# Fitting a nanobody to the strands of a DUF1934 protein

A site that mixes oily and charged side chains poses an awkward problem: a binder must cover the nonpolar surface without cutting polar groups off from water and leaving them unpaired. The target here, a DUF1934 domain-containing protein from Alicyclobacillus, offers such a site, with tryptophans and methionines lying among glutamates and arginines.

Target sequence: MHTNSGSGNQSMSPDKRTCVLTWVRRTDALQQPETEQISDVVWQQKAGAHYLSYEEPVSDAAGTVRTTLRLEADAITWIRHGVINWTHTFRAGEHHTSHMAMGPQSVSISTTTTSLHVDVGPNGGHATLVYAMQMAGEESDVALELTFEA

Starting nanobody: QVQLVESGGGSVQAGGSLRLSCAASGNTSSLFRMGWFRQGPGKEREGVASIYLNFRSTYYTDSVKGRFTISQDNAKNTIYLQMNSLKPEDTAMYFCAGATNPFSVGRGPGNYKYWGRGTQVTVSS

The predicted pose of the binder on its target:
């Protein structure tokens, strides 16, 4: 008979680190894949998920979007606040519909995720995402690869 | 499907001005952002200016700030690039582009699905 060993009182505070996020995007419109790198991304682990946050300017007149990617073992959630307000979740094999607020309008976006893989280690991570998107009667096929390092 | 047609290119002496137009047709409701790109001799295609059509937020690359202005008409079918104080280094083929993928907020050409054929701008010293 074993006694309870749960008397430890360490709690995991959210660790905040700075990382560099690199993404490679392939679409049916591109002749070559496009690579983009974002520095000063805030990486935070909480409750079994990893959060990558950064700001992107969308207007010289002080309009910004804060983007947060929530990475889970089986999902990627895109969260945007600012001049664009939008949350969208990808899971393999799932169809998902969300609504993006851009100024006075709301735009409906639907995706079907064909594959998704998330692998996060102690010093960084890697994710892949393949999906089809529909918006306003247009379809796009996208392959996205994300890598981040502290 | 969307088609983009540029006009307004030409030759001008340094210090002069040109106004480019890009008319969009087809399923234009699918466009949420449009932009201008340019490609000079021996250079890669680079973003110049872009605009989010629904709320008219604009972006400019540093080399054109204060000199170039992107705008749109009320129907959101046409964008313009007013180019003032032109320099020889502004010489390039200028392309209009349209974006339909809202997950992409980057400024590179891969974030744009539809492209015009381009219009030449030549600035002589």
């Amino acid at each position: 008979m074993h006694t309870n060993s749960g008397s430890g009182n360490q709690s995991m505070s959210p660790d905040k680190r700075t990382c560099v996020l690199t993404w490679v995007r392939r679409t049916d419109a591109l002749q070559q894949p496009e690579t983009e790198q974002i520095s000063d991304v805030v990486w935070q682990q909480k409750a079994g998920a990893h959060y990558l946050s950064y700001e992107e300017p969308v207007s010289d007149a002080a309009g910004t979007v804060r983007t947060t990617l929530r990475l889970e073992a089986d999902a990627i959630t895109w969260i945007r606040h600012g001049v664009i307000n939008w949350t969208h979740t990808f899971r393999a094999g799932e169809h998902h519909t969300s609504h993006m607020a851009m100024g006075p309008q709301s735009v409906s976006i639907s995706t079907t995720t064909t594959s998704l893989h998330v692998d996060v280690g102690p010093n960084g991570g890697h994710a892949t995402l393949v999906y089809a998107m529909q918006m306003a009667g247009e379809e796009s096929d996208v392959a996205l690869e994300l890598t981040f390092e502290a | 499907q969307v088609q983009l047609v540029e006009s307004g290119g030409g030759s001008v002496q340094a210090g002069g001005s040109l106004r480019l137009s890009c008319a969009a047709s087809g399923n234009t409701s699918s466009l949420f952002r449009m932009g201008w790109f340019r490609q000079g001799p021996g250079k890669e295609r680079e973003g110049v200016a872009s605009i989010y059509l629904n709320f008219r937020s604009t972006y400019y690359t540093d080399s054109v700030k204060g000199r170039f202005t992107i705008s749109q008409d009320n129907a959101k079918n046409t964008i313009y690039l007013q180019m003032n104080s032109l320099k020889p280094e502004d010489t390039a083929m200028y392309f209009c582009a349209g974006a339909t993928n809202p997950f992409s907020v980057g400024r590179g050409p891969g974030n744009y699905k539809y492209w015009g054929r381009g219009t030449q701008v030549t600035v002589s010293s």

Every structure and every effect on binding described here comes from computation, not from experiment. Each candidate makes one or two swaps in the working design, the best nanobody so far, and is compared with it. Residues are numbered sequentially along each chain, not by an antibody scheme.

## CDR3 and the charged residues around it

What happens with leucine in place of Val105, which lies against the target's Glu56 and Arg80, and alanine in place of Lys113, which forms a salt bridge with target Glu138?

Predicted affinity increases greatly, and this becomes the working design. The nanobody shifts its pose. Leu105 adds a backbone hydrogen bond to target Glu56 and reaches Val65 and Ile84, while Ala113 rests on target Glu34. A closer fit may outweigh the lost salt bridge, but this candidate cannot divide the credit between the swaps.

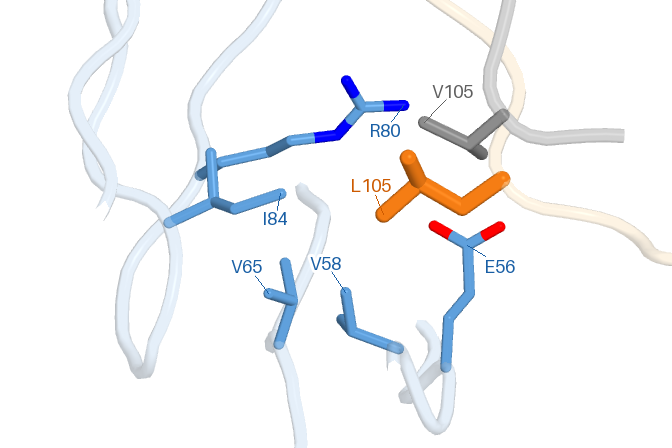
Leucine in place of Val105 near target Glu56, Arg80 and Ile84, with the old side chain gray, the new one orange and target residues blue. Here and below, any dashes link polar atoms that lie close in one sampled model; a bond that most other predictions lack is treated as absent in the text.

Is there room for leucine in place of Ala99, which only grazes the target's Glu34?

Predicted affinity decreases. Leu99 finds no lasting contact, and the binder's Leu105 loses its hydrogen bond to target Glu56. A bulky, oily group beside a carboxylate has little to gain and may disturb the loop.

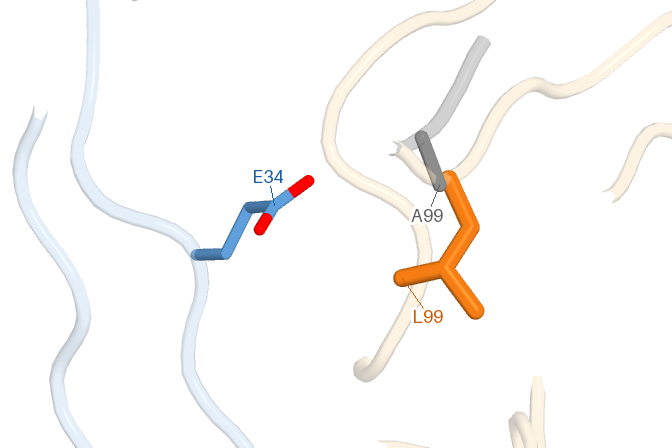
Leucine in place of Ala99, with target Glu34.

## CDR1, CDR2 and the neighboring CDR3 contacts

Ser57 hydrogen-bonds to the target's Ser59 and touches Met102, while Arg107 hydrogen-bonds to the backbone of target Pro57. What follows from alanine in place of Ser57 and methionine in place of Arg107?

Predicted affinity is essentially unchanged, and neither swap is kept. Ala57 still touches target Met102, but Met107 has no stable partner. The lost hydrogen bonds may be worth little because water can replace them.

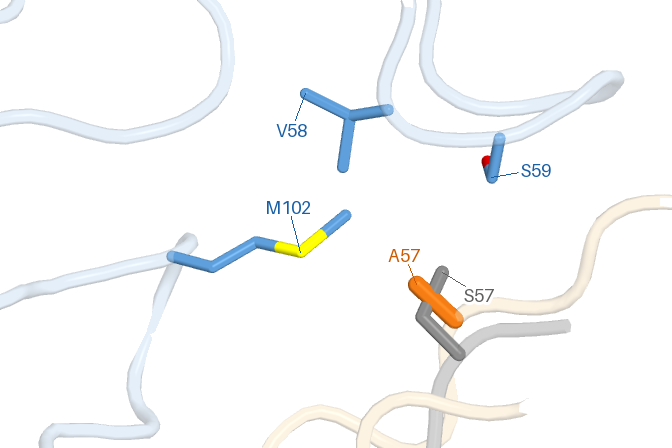
Alanine in place of Ser57, with target Val58, Ser59 and Met102.

How does asparagine fare in place of Ser30, a CDR1 residue that brushes the target's Met135 and Glu138?

Predicted affinity is higher, so Asn30 joins the working design. It hydrogen-bonds to the backbone of both target residues. The longer amide probably reaches peptide groups in this loop that serine misses in this pose.

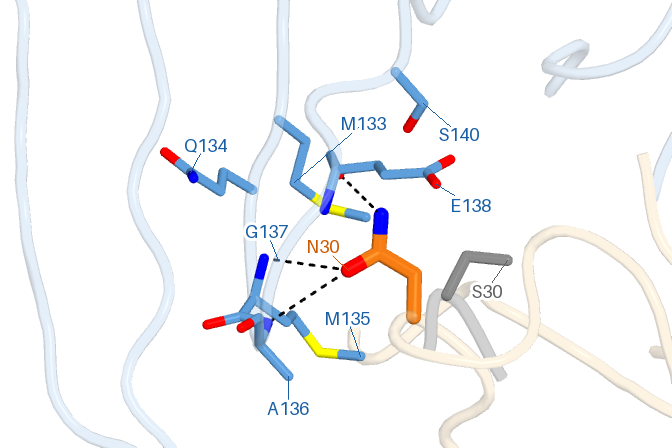
Asparagine in place of Ser30, beside the target stretch from Met133 to Glu138.

Ser104 of CDR3 sits against the target's Trp23 and hydrogen-bonds to Glu36. What does tyrosine do in its place?

Predicted affinity decreases sharply. Tyr104 touches target Trp23 and Arg25, but the bond to Glu36 is gone. Although both residues have a hydroxyl, tyrosine carries it much farther out, on a ring that probably crowds this spot.

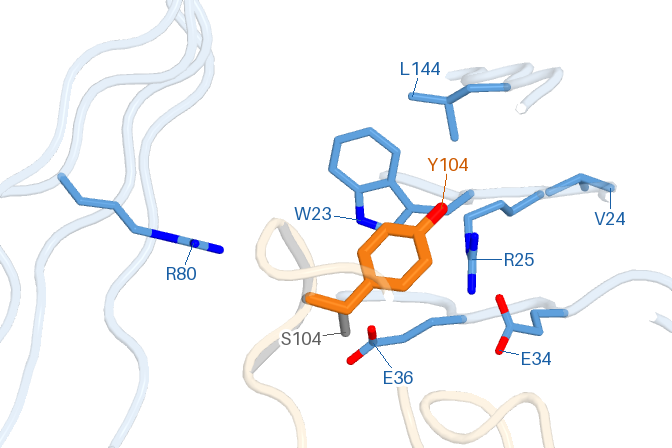
Tyrosine in place of Ser104, with target Trp23, Arg25, Glu34 and Glu36.

Does it matter if isoleucine stands in place of Leu31, which makes only glancing contact with the target's Met135?

The candidate has lower predicted affinity. Ile31 makes no consistent contact, and its neighbor Asn30 loses the bond to the backbone of target Glu138. The effect may pass through the shape of CDR1, though new contacts elsewhere leave the explanation uncertain.

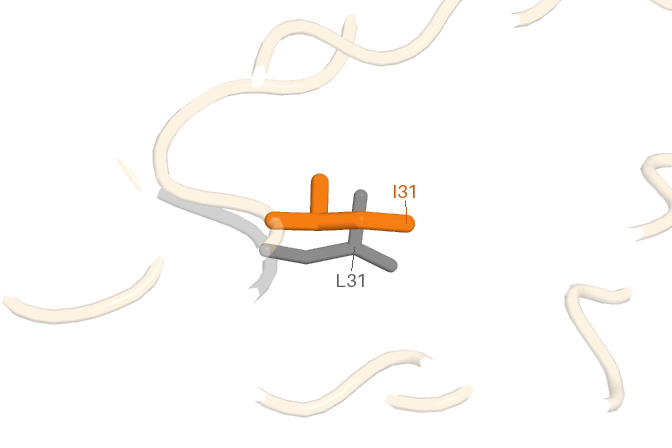
Isoleucine in place of Leu31, with no target residue close enough to be drawn.

Phe55 in CDR2 nestles among the target's Ile84, Met100, Met102, Gln105, Ser106 and Val107. What is the effect of tyrosine in its place?

Predicted affinity is much lower. The ring now meets target Val83, Met102 and Gly103, having left most of its former partners. Burying a hydroxyl in a largely nonpolar patch is costly, which may be why the ring moves.

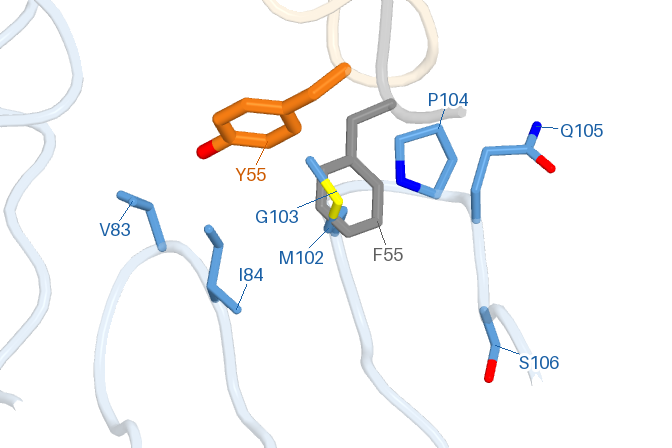
Tyrosine in place of Phe55, with target Val83, Ile84, Met102 and Gly103.

What about threonine in place of Leu31, at the fringe of target Met135, together with leucine in place of Gly110, whose backbone pairs with that of target Thr35?

Predicted affinity holds roughly level, and the working design stays as it is. Thr31 keeps the faint contact and Leu110 keeps the pairing, which needs no particular side chain. Threonine branches like isoleucine, so branching alone is an unconvincing explanation for the earlier result at position 31.

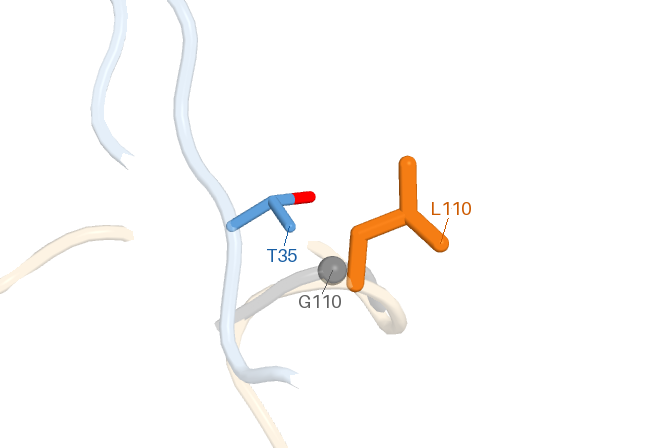
Leucine in place of Gly110, with target Thr35.

## The contacts around Glu34, Glu56 and Val58

How does the interface respond to serine in place of Ala99, just within reach of the target's Glu34?

Predicted affinity increases, and Ser99 is carried forward. Serine hydrogen-bonds to Glu34, as does the backbone of binder Ala113, while binder Phe103 gains a backbone bond to target Trp78. A small donor appears to suit the carboxylate, as leucine did not, and may help seat CDR3.

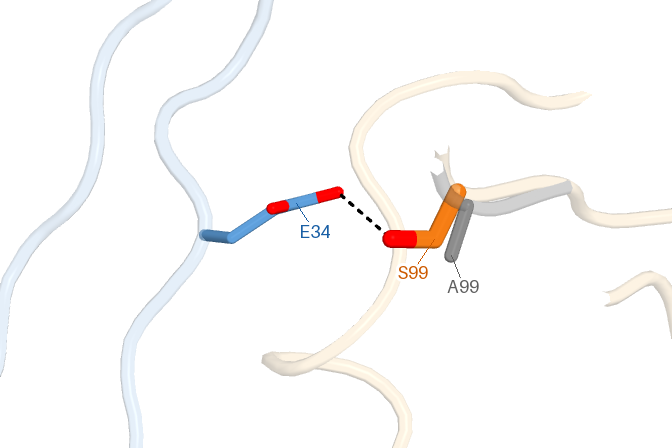
Serine in place of Ala99, with target Glu34.

Tyr52 of CDR2 leans on the target's Val58. What changes with phenylalanine in its place?

There is no appreciable change in predicted affinity, and Tyr52 stays. Phe52 makes the same contact, suggesting that the ring does the work and the hydroxyl adds little.

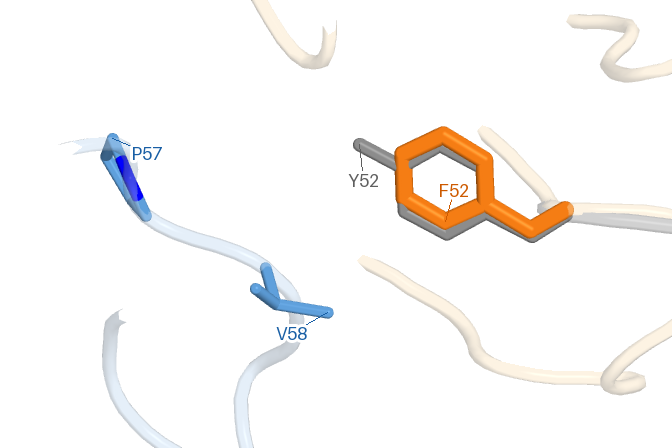
Phenylalanine in place of Tyr52, with target Pro57 and Val58.

What if valine returns in place of Leu105, which touches the target's Glu56 and Arg80 and bonds to Glu56 through its backbone?

Predicted affinity decreases. Val105 still touches both and adds target Val58, but the hydrogen bond disappears, as do backbone bonds from binder Pro102 to target Arg80 and from binder Phe103 to target Trp78. Branching next to the backbone may alter how the loop sits. This single swap suggests that leucine contributed to the first candidate's gain.

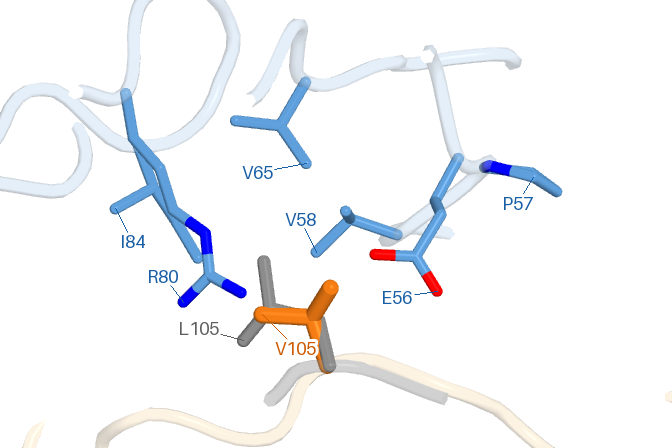
Valine in place of Leu105, with target Glu56, Val58 and Arg80.

## The aromatic patch and its flanks

Asn54 touches the target's Val107, and Pro102 lies on target Ile109 and Met133, with its backbone bonded to Arg80. What comes of leucine in place of Asn54 and isoleucine in place of Pro102?

Predicted affinity is lower with this pair. Both reach target Met135, and Ile102 also gains Trp86 and Met100. However, binder Phe103 loses its bond to target Trp78 and its contact with His88. Proline's rigidity may help position that ring, although either swap could be responsible.

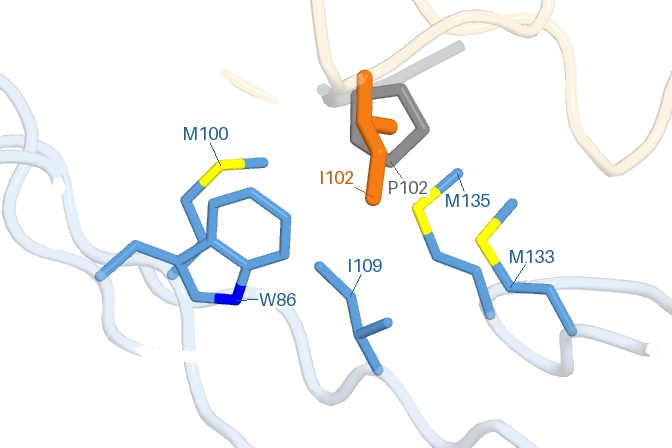
Isoleucine in place of Pro102, with target Trp86, Met100, Ile109, Met133 and Met135.

What results from isoleucine in place of Leu105, beside target Glu56 and Arg80, plus phenylalanine in place of Asn111, which rests on target Trp23 and Glu36?

A large decrease in predicted affinity follows. Ile105 adds target Val65 and Ile84 but, like valine, lacks the backbone bond to Glu56. Phe111 loses target Trp23 and is left against the charged Glu36. Both changes are plausible costs, and their shares are unknown.

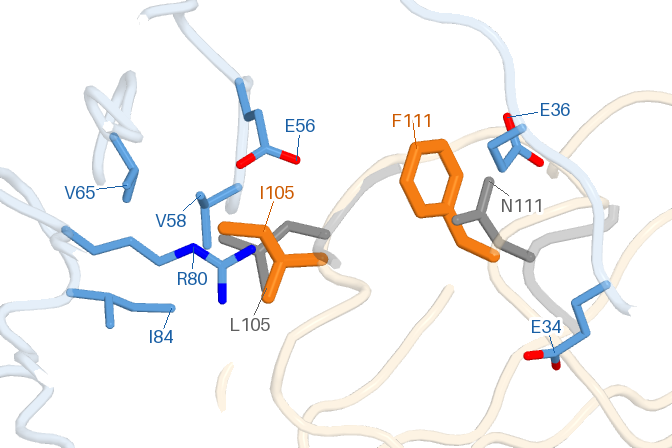
Isoleucine in place of Leu105 and phenylalanine in place of Asn111, with target Glu36, Glu56, Val65, Arg80 and Ile84.

How does tryptophan behave in place of Tyr52, the ring lying on the target's Val58?

It leaves predicted affinity lower. Trp52 gains no new partner, while binder Phe103 and Ser104 lose their hydrogen bonds to target Trp78 and Glu36, respectively. The larger ring may nudge CDR3 out of position, something the smaller phenylalanine would avoid.

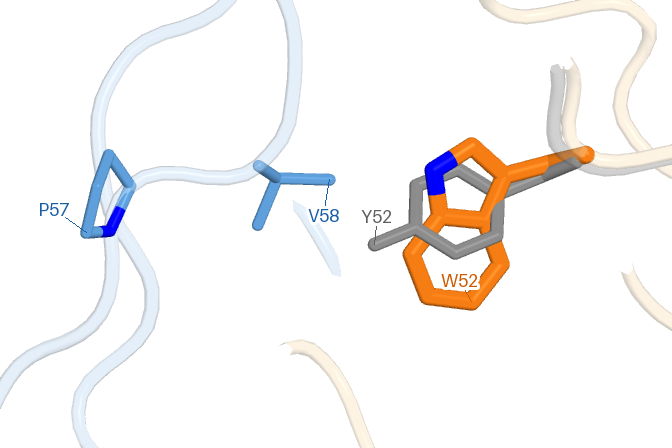
Tryptophan in place of Tyr52, with target Pro57 and Val58.

## Bonds involving the backbone

Asn30 now bonds to the target backbone at Met135, Ala136 and Gly137, and Gly110 pairs with target Thr35. What does serine in place of each do?

Predicted affinity stays about the same, and the swaps are set aside. Ser30 bonds to the backbone of target Glu138 instead, and Ser110 adds a side-chain bond to the backbone of Thr35 while keeping the pairing. Since asparagine outdid serine earlier, a gain at 110 may offset a loss at 30, but neither is tested alone here.

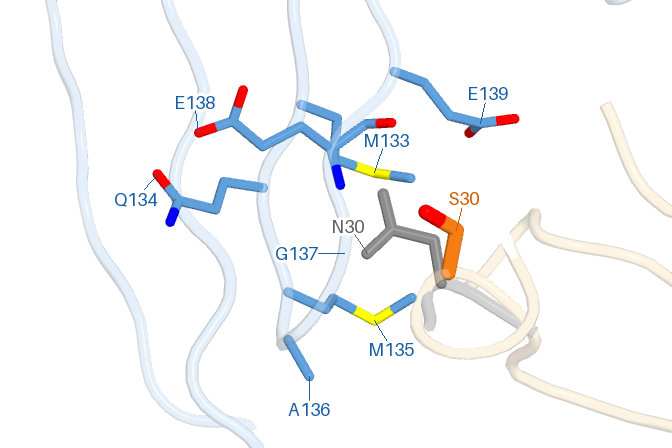
Serine in place of Asn30, beside the target stretch from Met133 to Glu139.

And how does phenylalanine compare in place of Leu105, with its contacts to the target's Glu56 and Arg80?

Predicted affinity hardly moves, so leucine remains. Phe105 keeps the backbone bond to Glu56 and spreads onto target Val58, Val65 and Ile84. Across the residues tried here, outcomes seem to follow that bond more closely than the extent of packing.

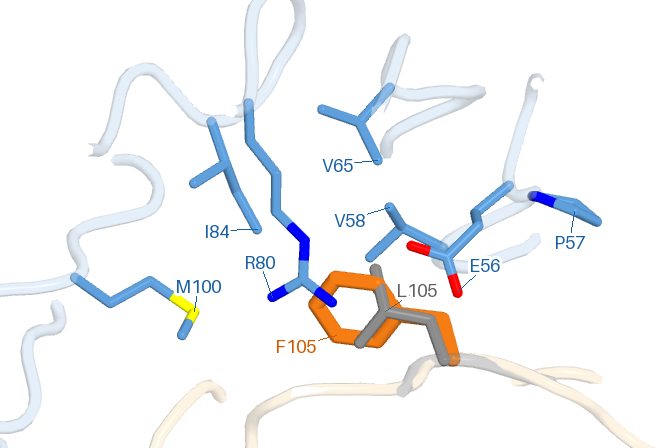
Phenylalanine in place of Leu105, with target Glu56, Val58, Val65, Arg80 and Ile84.

## What this target wants from a binder

The best design overall carries Asn30, Ser99, Leu105 and Ala113. Its predicted affinity is much higher than that of the starting nanobody, and its interface is modelled with confidence.

Final nanobody: QVQLVESGGGSVQAGGSLRLSCAASGNTSNLFRMGWFRQGPGKEREGVASIYLNFRSTYYTDSVKGRFTISQDNAKNTIYLQMNSLKPEDTAMYFCAGSTNPFSLGRGPGNYAYWGRGTQVTVSS

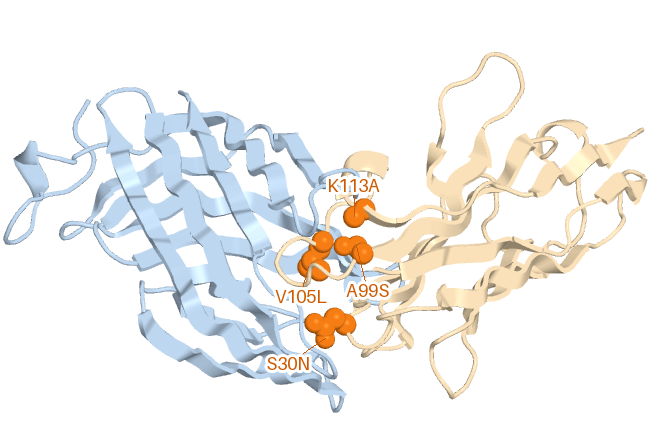
The final complex, with the target pale blue, the binder pale orange and side chains that differ from the start as orange spheres.

The predictions favor a nonpolar center built on the binder's Phe55, against target Met100, Met102 and Val107, and Phe103, among target Trp78, Trp86, His88 and Phe90. Phe103 is never swapped, so its importance is inferred from its contacts. Proline beside it at 102 is the safer choice.

Around that center, they favor compact polar side chains on the binder: serine at 99 for target Glu34, serine at 104 for target Glu36, and asparagine at 30 for the backbone of the target's Met135 loop. Binder position 105 suits leucine or phenylalanine, and position 52 suits tyrosine or phenylalanine. Position 110 appears tolerant, and alanine at 113 is supported only in combination with Leu105.

The predictions discourage bulk at 99 or 104, a hydroxyl on the ring at 55, tryptophan at 52, isoleucine at 31, and valine or probably isoleucine at 105. Extra nonpolar contact does not appear to pay when CDR3 loses its backbone hydrogen bonds to the target.